# Designing a minibinder against an AbiEii/AbiGii toxin family protein

The target is a nucleotidyl transferase of the AbiEii/AbiGii toxin family, from Eggerthellaceae.

Target sequence: MESLAEIRDSYIADGLVYEQARARTAQDAMLDLIAKSDLARNVTVKGGVLMQHVSNDTRRATTDFDLDFVRFSIADDSIRKFIGALSDGSSTFSIRMTGKIEQLKHQDYSGKRIHVVISDAQGSSIETKVDIGVHNLVSPDLAEICFDLGKLDDAVTILADSNEQVVAEKLRSLLRIGAASTRYKDVFDIYYLLCKKGVRERELDDAVRALVIEDPTMRERSYGDIANRLSRVFGDRRFKRELSRAKNNWLEISPDKVTSAITAYFS

Starting minibinder sequence: GRAAFDADVARALIRRFAVRVENASPEEFERRFEKLRRKLERFIEESDDEDEAERVRALLREFIEAVDEGGPEALRERFLR

Predicted complex (target, then binder):
């Protein structure tokens, strides 16, 4: 299918509610645009879209599209060039920015948010937002991920972090922020990758050592330190309550089972 | 925890153990082995799910057999291959 409306309607027929079907259609179109562009090797896909693909579970739905640039500027003019390159490389879809480029403010993090309209030749369009960061130049392991775009009758290869790098980065975030973290889905993502999907154990060890144990900005110097910190975070009453909420617990599994397994894994 | 464990978790813990003990002294190996063995046994004893307890028990049996056969090398052969 080459119509955005037909792709969306096909997702609705598969059982997705309208908002999820619309978001999934935009994500498929974005992946297609990226993969066929001259800048395909300058982008990595991350966050919920990556987890949705890895899990192949409709409960891990996301409405966001997160990416990092690799050896490519995040300056506003460079972002405009990126969007132009996506559109130039596709005979199926076009894409344009709408509105202003927004700054995303975090400690030690400079990211941008853009709003885009993706259009097809049949007169359909979909709006979505894209969050753009800069990939760490001291490169973590990247993987080439094959995304099945079945509604487009195609499959595309996109750069993304390895599952092991994803676990280590989510773990690092949780350790840095502690019980004040609101990244509750990350806890279930970590459990899924460690216990259901499985990880390459040596590669995970290397990533955890690089991002936590051997990183001088982190406080944890051993797996014992990691496990002790996780126990305190997971024991926080507010944090535990949030893990029980349906919007966070996409696995629909006991939060106590999840947090105990993660803590035991790093013990 | 009665709700904290299943066979997937048990396998993940055993695989992690196998990596962590690759360069361990005999004393560190024994300490980590006893700690994990007791954790698995406690989960089996406390489990409300008999089918899952049996799956974990089978894994525990395989784990102990590998340790008895050849320690770290047997563990790599049976769990990390």
């Amino acid at each position: 299918m080459e119509s955005l409306a037909e792709i969306r309607d096909s997702y609705i027929a598969d059982g997705l509610v309208y908002e999820q079907a619309r978001a999934r259609t935009a994500q498929d179109a974005m992946l297609d645009l990226i993969a066929k562009s001259d800048l395909a090797r300058n982008v990595t896909v991350k966050g919920g879209v990556l987890m949705q693909h890895v899990s192949n579970d409709t409960r891990r739905a996301t409405t966001d599209f997160d990416l990092d640039f690799v050896r490519f500027s995040i300056a506003d003019d460079s972002i405009r060039k990126f969007i132009g390159a996506l559109s130039d490389g596709s005979s199926t879809f076009s894409i344009r920015m709408t509105g202003k480029i927004e700054q995303l403010k975090h400690q030690d993090y400079s990211g941008k948010r853009i709003h885009v309209v993706i259009s097809d030749a049949q007169g359909s369009s979909i709006e979505t937002k894209v969050d753009i960061g800069v990939h760490n130049l001291v490169s973590p392991d990247l993987a080439e991920i094959c995304f099945d775009l079945g509604k487009l009758d195609d499959a595309v290869t996109i750069l993304a972090d390895s599952n092991e790098q994803v676990v280590a980065e989510k773990l690092r975030s949780l350790l840095r922020i502690g019980a004040a973290s609101t990244r509750y889905k990350d806890v279930f993502d970590i459990y899924y990758l460690l216990c259901k999907k499985g990880v390459r154990e040596r590669e995970l060890d290397d990533a955890v050592r690089a991002l936590v144990i051997e990183d001088p900005t982190m406080r944890e110097r051993s797996y014992g330190d990691i496990a002790n910190r996780l126990s305190r975070v997971f024991g926080d009453r507010r944090f535990k309550r949030e893990l029980s909420r349906a919007k966070n617990n996409w696995l629909e599994i006991s939060p106590d089972k999840v947090t105990s397994a993660i803590t035991a894994y790093f013990s | 925890g009665r709700a904290a464990f299943d066979a997937d978790v048990a396998r993940a813990l055993i695989r992690r153990f196998a990596v962590r003990v690759e360069n361990a002294s005999p004393e560190e190996f024994e300490r980590r082995f006893e700690k994990l063995r007791r954790k698995l046994e406690r989960f089996i004893e406390e489990s409300d799910d008999e089918d899952e307890a049996e799956r974990v028990r089978a894994l525990l049996r395989e784990f102990i057999e590998a340790v008895d056969e050849g320690g770290p090398e047997a563990l790599r052969e049976r769990f990390l291959r």

All structures and effects on binding described here are computational predictions, not measurements.

## 1. Asp6Tyr

Asp6 lies in the binder's first helix and has no assignable contacts, because the starting design cannot be placed reliably on the target. The prediction for Asp6Tyr is greatly enhanced binding, and this mutant becomes the parent sequence.

The binder now adopts a defined position, yet Tyr6 only grazes the target's Lys257. So little contact does not explain so large a gain.

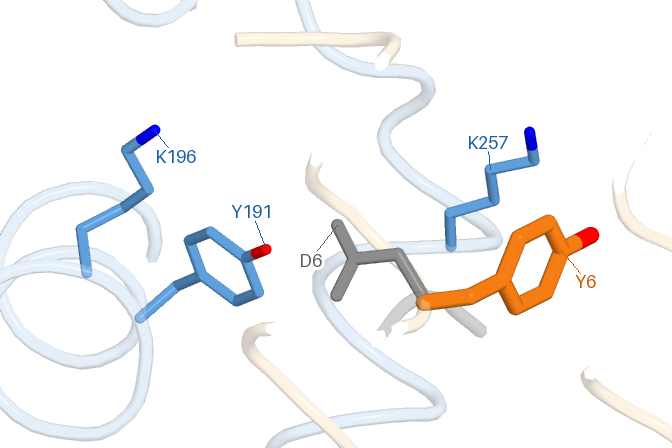
Asp6Tyr, with the old side chain in gray, the new one in orange, and target residues Tyr191, Lys196 and Lys257 in blue. Only one of the repeated predictions is pictured each time, with dashes for its possible hydrogen bonds; the text goes by what most predictions agree on, which may be fewer bonds.

## 2. Phe5Ile

Phe5, in the binder's first helix, rests against target residues Tyr191, Ile253, Lys257 and Ala261. The Phe5Ile mutant looks, in prediction, like a far worse binder than the parent sequence, and is dropped.

No dependable binding mode remains. Isoleucine is hydrophobic too, but its shorter, branched side chain probably cannot cover the surface that the ring does.

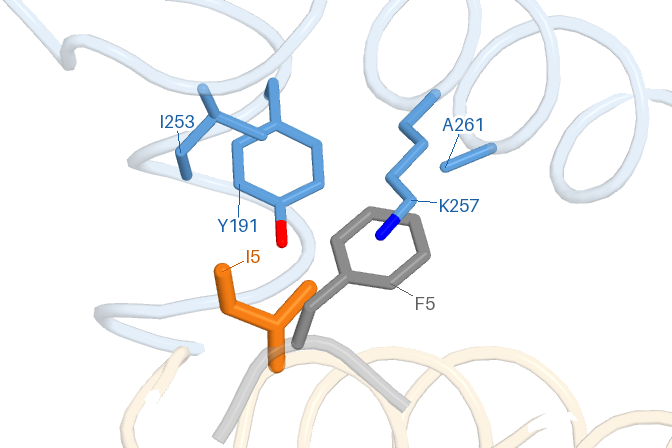
Phe5Ile, overlaid on the parent's pose, with target residues Tyr191, Ile253, Lys257 and Ala261.

## 3. Phe5Leu

Leucine now replaces the same ring, which sits among the target's Tyr191, Ile253, Lys257 and Ala261. Modelled with the target, Phe5Leu is seemingly a much weaker binder, so Phe5 stays.

Again the binder cannot be placed with confidence. Both aliphatic replacements suggest that hydrophobicity alone is insufficient, and that the size or flatness of the ring matters.

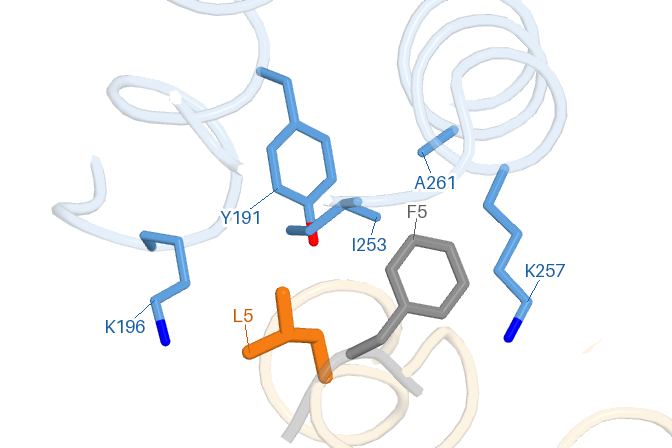
Phe5Leu, overlaid on the parent's pose, with target residues Tyr191, Lys196, Ile253, Lys257 and Ala261.

## 4. Arg16Lys

Further along the binder's first helix, Arg16 forms a salt bridge with the target's Asp205, hydrogen-bonds to its Tyr223, and lies against its Tyr223 and Tyr265. With Arg16Lys, predicted binding suffers badly, and the mutation is discarded.

The mutant has no well-defined position on the target. Lysine preserves the charge, so the likelier loss is arginine's broad, flat guanidinium group, which suits aromatic neighbours.

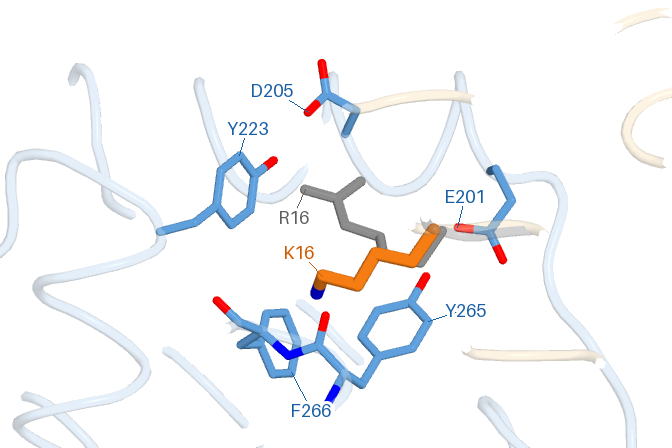
Arg16Lys, overlaid on the parent's pose, with target residues Glu201, Asp205, Tyr223 and Tyr265.

## 5. Ala4Asp

Ala4, in the loop before the binder's first helix, makes only glancing contact with the target's Lys196. The computed call on Ala4Asp is that it enhances binding, and it joins Asp6Tyr in the parent sequence.

Asp4 forms a salt bridge with that lysine. Offering a carboxylate to a nearby positive charge, where there was only a methyl group, plausibly accounts for the gain.

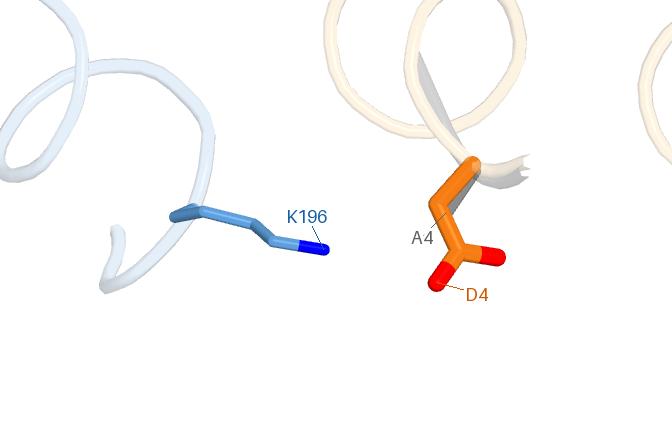
Ala4Asp beside target residue Lys196.

## 6. Asp8Trp

Asp8, in the binder's first helix, also forms a salt bridge with the target's Lys196. The modelled Asp8Trp mutant looks like a far worse binder than the parent sequence, and is not kept.

No convincing complex emerges. The mutation both removes a charge and adds bulk, and a reasonable guess is that the indole is too large for this spot.

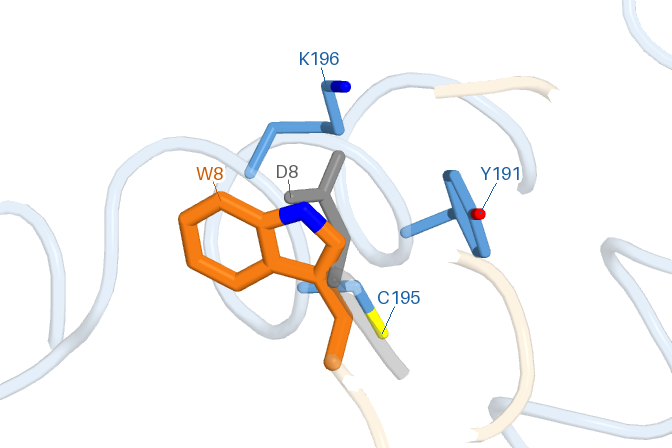
Asp8Trp with target residues Tyr191, Cys195 and Lys196.

## 7. Ala12Leu

Ala12, midway along the binder's first helix, sits against the target's Cys195. In the modelled complex, Ala12Leu appears to bind much more weakly, so alanine stays.

Leu12 reaches the target's Leu194 and Tyr265, but packing is lost elsewhere: binder residues Phe5, Val9 and Leu13 part from target residues Ala261, Tyr191 and Tyr265, respectively. The larger side chain probably acts as a wedge, holding the helix off the surface.

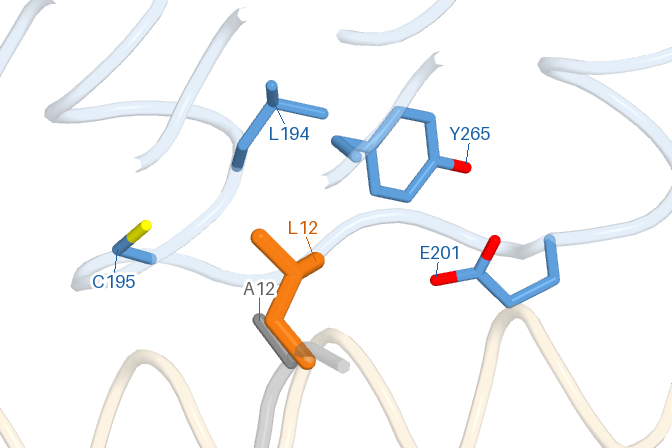
Ala12Leu with target residues Leu194, Cys195, Glu201 and Tyr265.

## 8. Arg16Gln

In the current parent, Arg16 forms salt bridges with the target's Glu201 and Asp205, hydrogen-bonds to its Tyr223, and leans on its Tyr223 and Tyr265. As for Arg16Gln, predicted binding suffers, and arginine is retained.

Gln16 touches the target's Tyr265 and hydrogen-bonds to its backbone, while binder residues Asp8 and Ala12 gain packing against target residues Cys195 and Tyr265, respectively. These additions apparently cannot replace what is lost, perhaps especially the contact with the target's Tyr223.

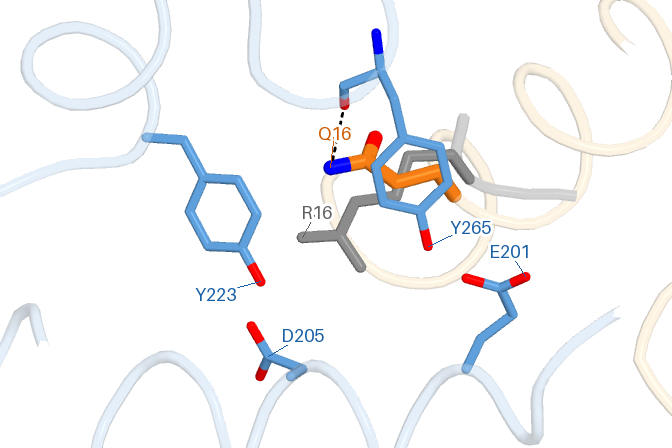
Arg16Gln with target residues Glu201, Asp205, Tyr223 and Tyr265.

## 9. Val19Phe

Val19, late in the binder's first helix, touches the target's Glu201. Val19Phe is predicted to enhance binding and is carried into the parent sequence.

The ring spreads across target residues Glu201, Arg202 and Asp205, and this wider coverage probably helps. Binder Ala12 gains packing against the target's Tyr265, and binder Arg16 hydrogen-bonds to that residue's backbone while losing its salt bridge to target Asp205. Binder Arg15 leaves target Glu201, and binder Arg76 no longer sits near target Arg202, possibly easing repulsion.

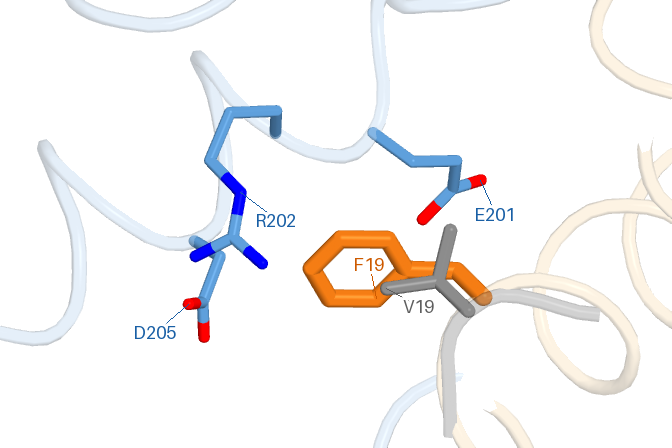
Val19Phe with target residues Glu201, Arg202 and Asp205.

## 10. Arg16Phe

Binder Arg16 now pairs with the target's Glu201, lies against its Tyr223 and Tyr265, and hydrogen-bonds to the Tyr265 backbone. In prediction, Arg16Phe looks like neither a better nor a worse binder than the parent sequence, which stands.

Phe16 packs against the same residues, while binder Arg15 gains packing and a salt bridge with target Glu201. A flat ring may substitute for the guanidinium group, with a neighbour supplying the charge.

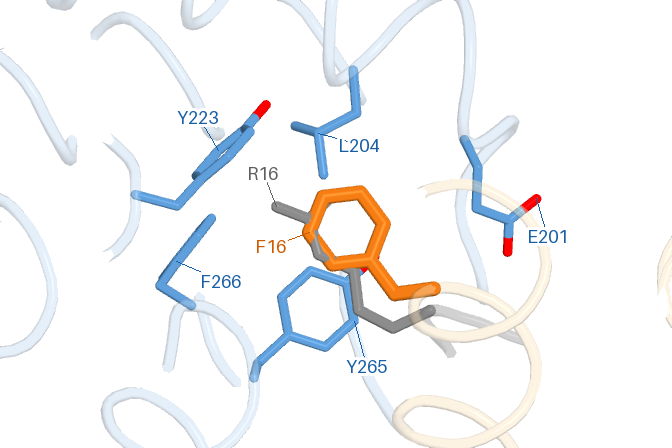
Arg16Phe with target residues Glu201, Leu204, Tyr223, Tyr265 and Phe266.

## 11. Arg16His

Histidine next takes the place of binder Arg16, amid the target's Glu201, Tyr223 and Tyr265. Modelled in the complex, Arg16His is seemingly no different as a binder, and is not adopted.

His16 packs against those residues and hydrogen-bonds to Glu201 and Tyr265, including the latter's backbone. Binder Ala12 loses contact with target Tyr265, and binder Arg20 loses its hydrogen bond to target Ser267. The tolerated residues at position 16 share a flat group that reaches the target's Tyr223, which may be the requirement, although lysine and glutamine are tested only in earlier parents.

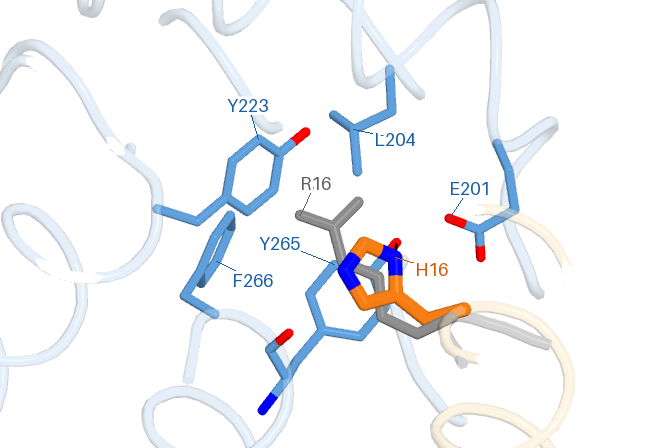
Arg16His with target residues Glu201, Leu204, Tyr223, Tyr265 and Phe266.

## 12. Phe19Gln

Binder Phe19 covers the target's Glu201, Arg202 and Asp205. In the case of Phe19Gln, computed binding suffers, so the ring stays.

Gln19 still touches target Glu201 and Asp205 and hydrogen-bonds to the latter, while binder Arg15 regains packing against Glu201. Position 19 no longer meets target Arg202, however. Charged side chains have nonpolar stems, and covering them seems more useful here than adding a hydrogen bond.

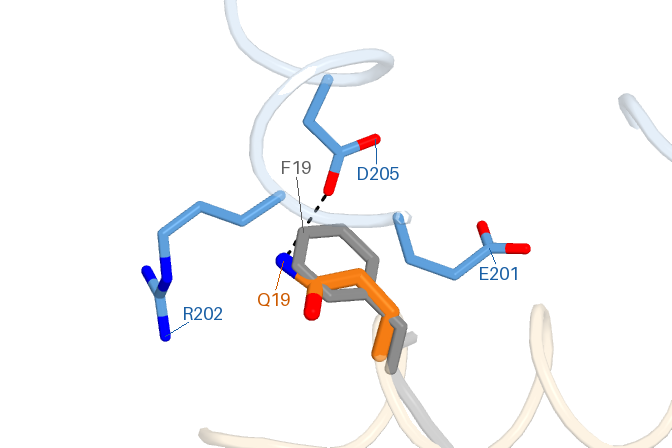
Phe19Gln with target residues Glu201, Arg202 and Asp205.

## 13. Asp8Thr

Binder Asp8 lies against the target's Lys196 and pairs with its charge. Asp8Thr is predicted to do essentially nothing to binding, and the parent sequence is unchanged.

Thr8 gives up the salt bridge but fits against the target's Cys195 and Lys196. The charge at position 8 thus seems dispensable, which points to bulk as the trouble with tryptophan.

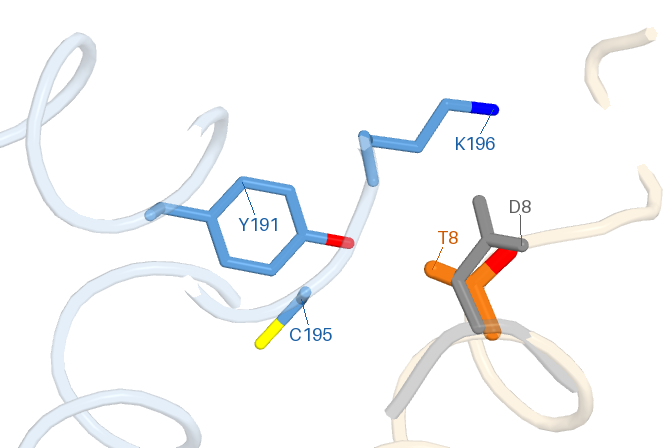
Asp8Thr with target residues Tyr191, Cys195 and Lys196.

## 14. Lys39Gln

Lys39, in the binder's second helix, just brushes the target's Ala264. The modelled Lys39Gln mutant looks no better or worse than the parent sequence, and is set aside.

Gln39 makes the same faint contact, suggesting a peripheral position. Binder Arg15 gains packing and a salt bridge with target Glu201, without evident benefit.

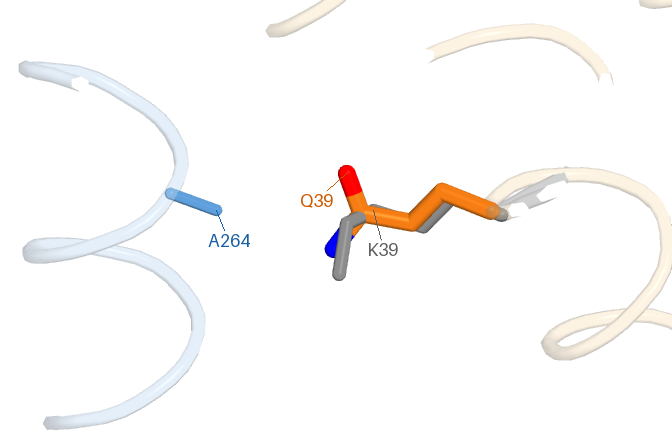
Lys39Gln beside target residue Ala264.

## 15. Tyr6Arg

Binder Tyr6 has only marginal contact with the target's Lys257. Modelled with the target, Tyr6Arg appears to be a weaker binder, so tyrosine remains.

Arg6 brings a positive charge close to that lysine, and the salt bridge between binder Asp4 and target Lys196 disappears. Repulsion may contribute, but charge cannot be the whole explanation at this position, since the original aspartate also fares worse than tyrosine.

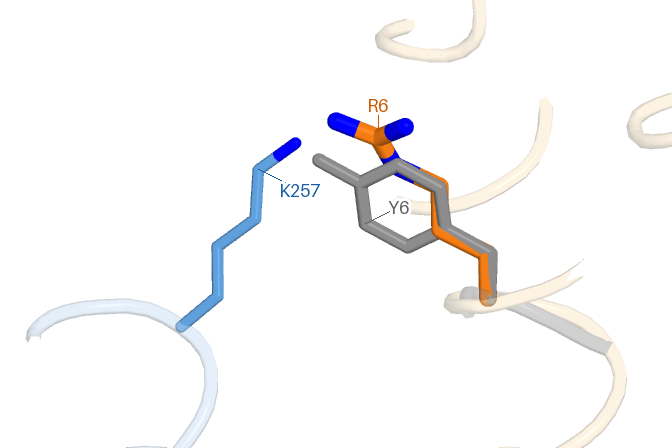
Tyr6Arg beside target residue Lys257.

## 16. Lys39Arg

This mutation preserves the charge of binder Lys39, which scarcely reaches the target's Ala264. With Lys39Arg, predicted binding is essentially unaffected, and lysine is kept.

Arg39 also merely skims that alanine, while binder Arg15 gains packing against target Glu201. As with glutamine, position 39 probably contributes too little contact for the change to matter.

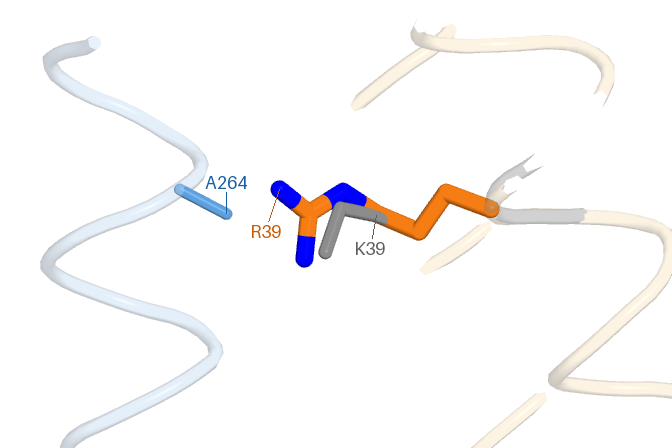
Lys39Arg beside target residue Ala264.

## 17. Arg20Ser

Arg20, near the end of the binder's first helix, rests on the target's Tyr223 and hydrogen-bonds to the backbone of its Ser267. The prediction for Arg20Ser is no appreciable change in binding, and the parent sequence stands.

Ser20 makes no consistent target contact. Binder residues Ala12 and Arg16 also lose, respectively, their packing and backbone hydrogen bond with target Tyr265, and Arg16 loses its salt bridge to target Glu201. The contacts do not explain why these losses cost so little.

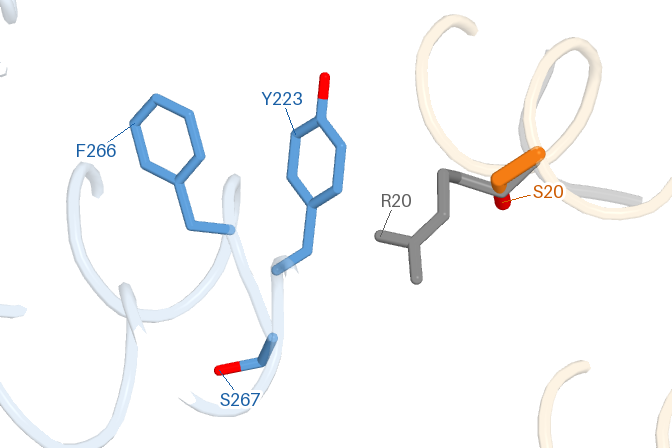
Arg20Ser with target residues Tyr223, Phe266 and Ser267.

## The final design and what the target wants

The best design overall is Ala4Asp + Asp6Tyr + Val19Phe. It has a confidently modelled interface and is predicted to bind far better than the starting design.

Final sequence: GRADFYADVARALIRRFAFRVENASPEEFERRFEKLRRKLERFIEESDDEDEAERVRALLREFIEAVDEGGPEALRERFLR

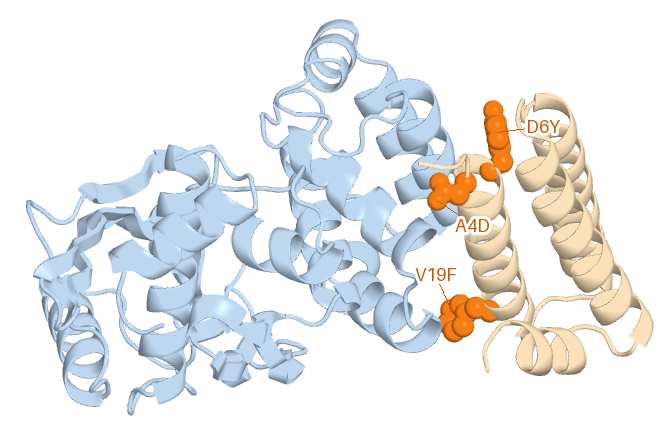
The whole final complex, with the target in pale blue, the binder in pale orange, and the side chains that differ from the start as orange spheres.

The predictions favor a binder that lays its first helix closely along the target. Position 5 does best with phenylalanine against the target's Tyr191, Ile253, Lys257 and Ala261. Position 12 favors a small residue such as alanine beside target Cys195, probably letting binder Val9 and Leu13 settle onto the target's Tyr191 and Tyr265. Position 16 accepts arginine, phenylalanine or histidine, each offering a flat group to the target's Tyr223 and Tyr265. Position 19 favors an aromatic ring across the target's Glu201, Arg202 and Asp205.

Around these positions, the predictions favor aspartate at 4 to pair with target Lys196, a compact aspartate or threonine at 8, and tyrosine at 6, whose large benefit remains unexplained. Binder positions 20 and 39 tolerate the substitutions tried. Binder Glu22 pairs with target Arg202 and binder Leu80 touches target Glu201, but their importance, like that of binder Val9 and Leu13, is untested.

The predictions argue against aliphatic replacements at binder position 5, added bulk at 8 or 12, aspartate or arginine at 6, lysine or glutamine at 16, and glutamine at 19. Across most of this surface, they favor a side chain of fitting size and shape over one that simply preserves a charge or adds a hydrogen bond.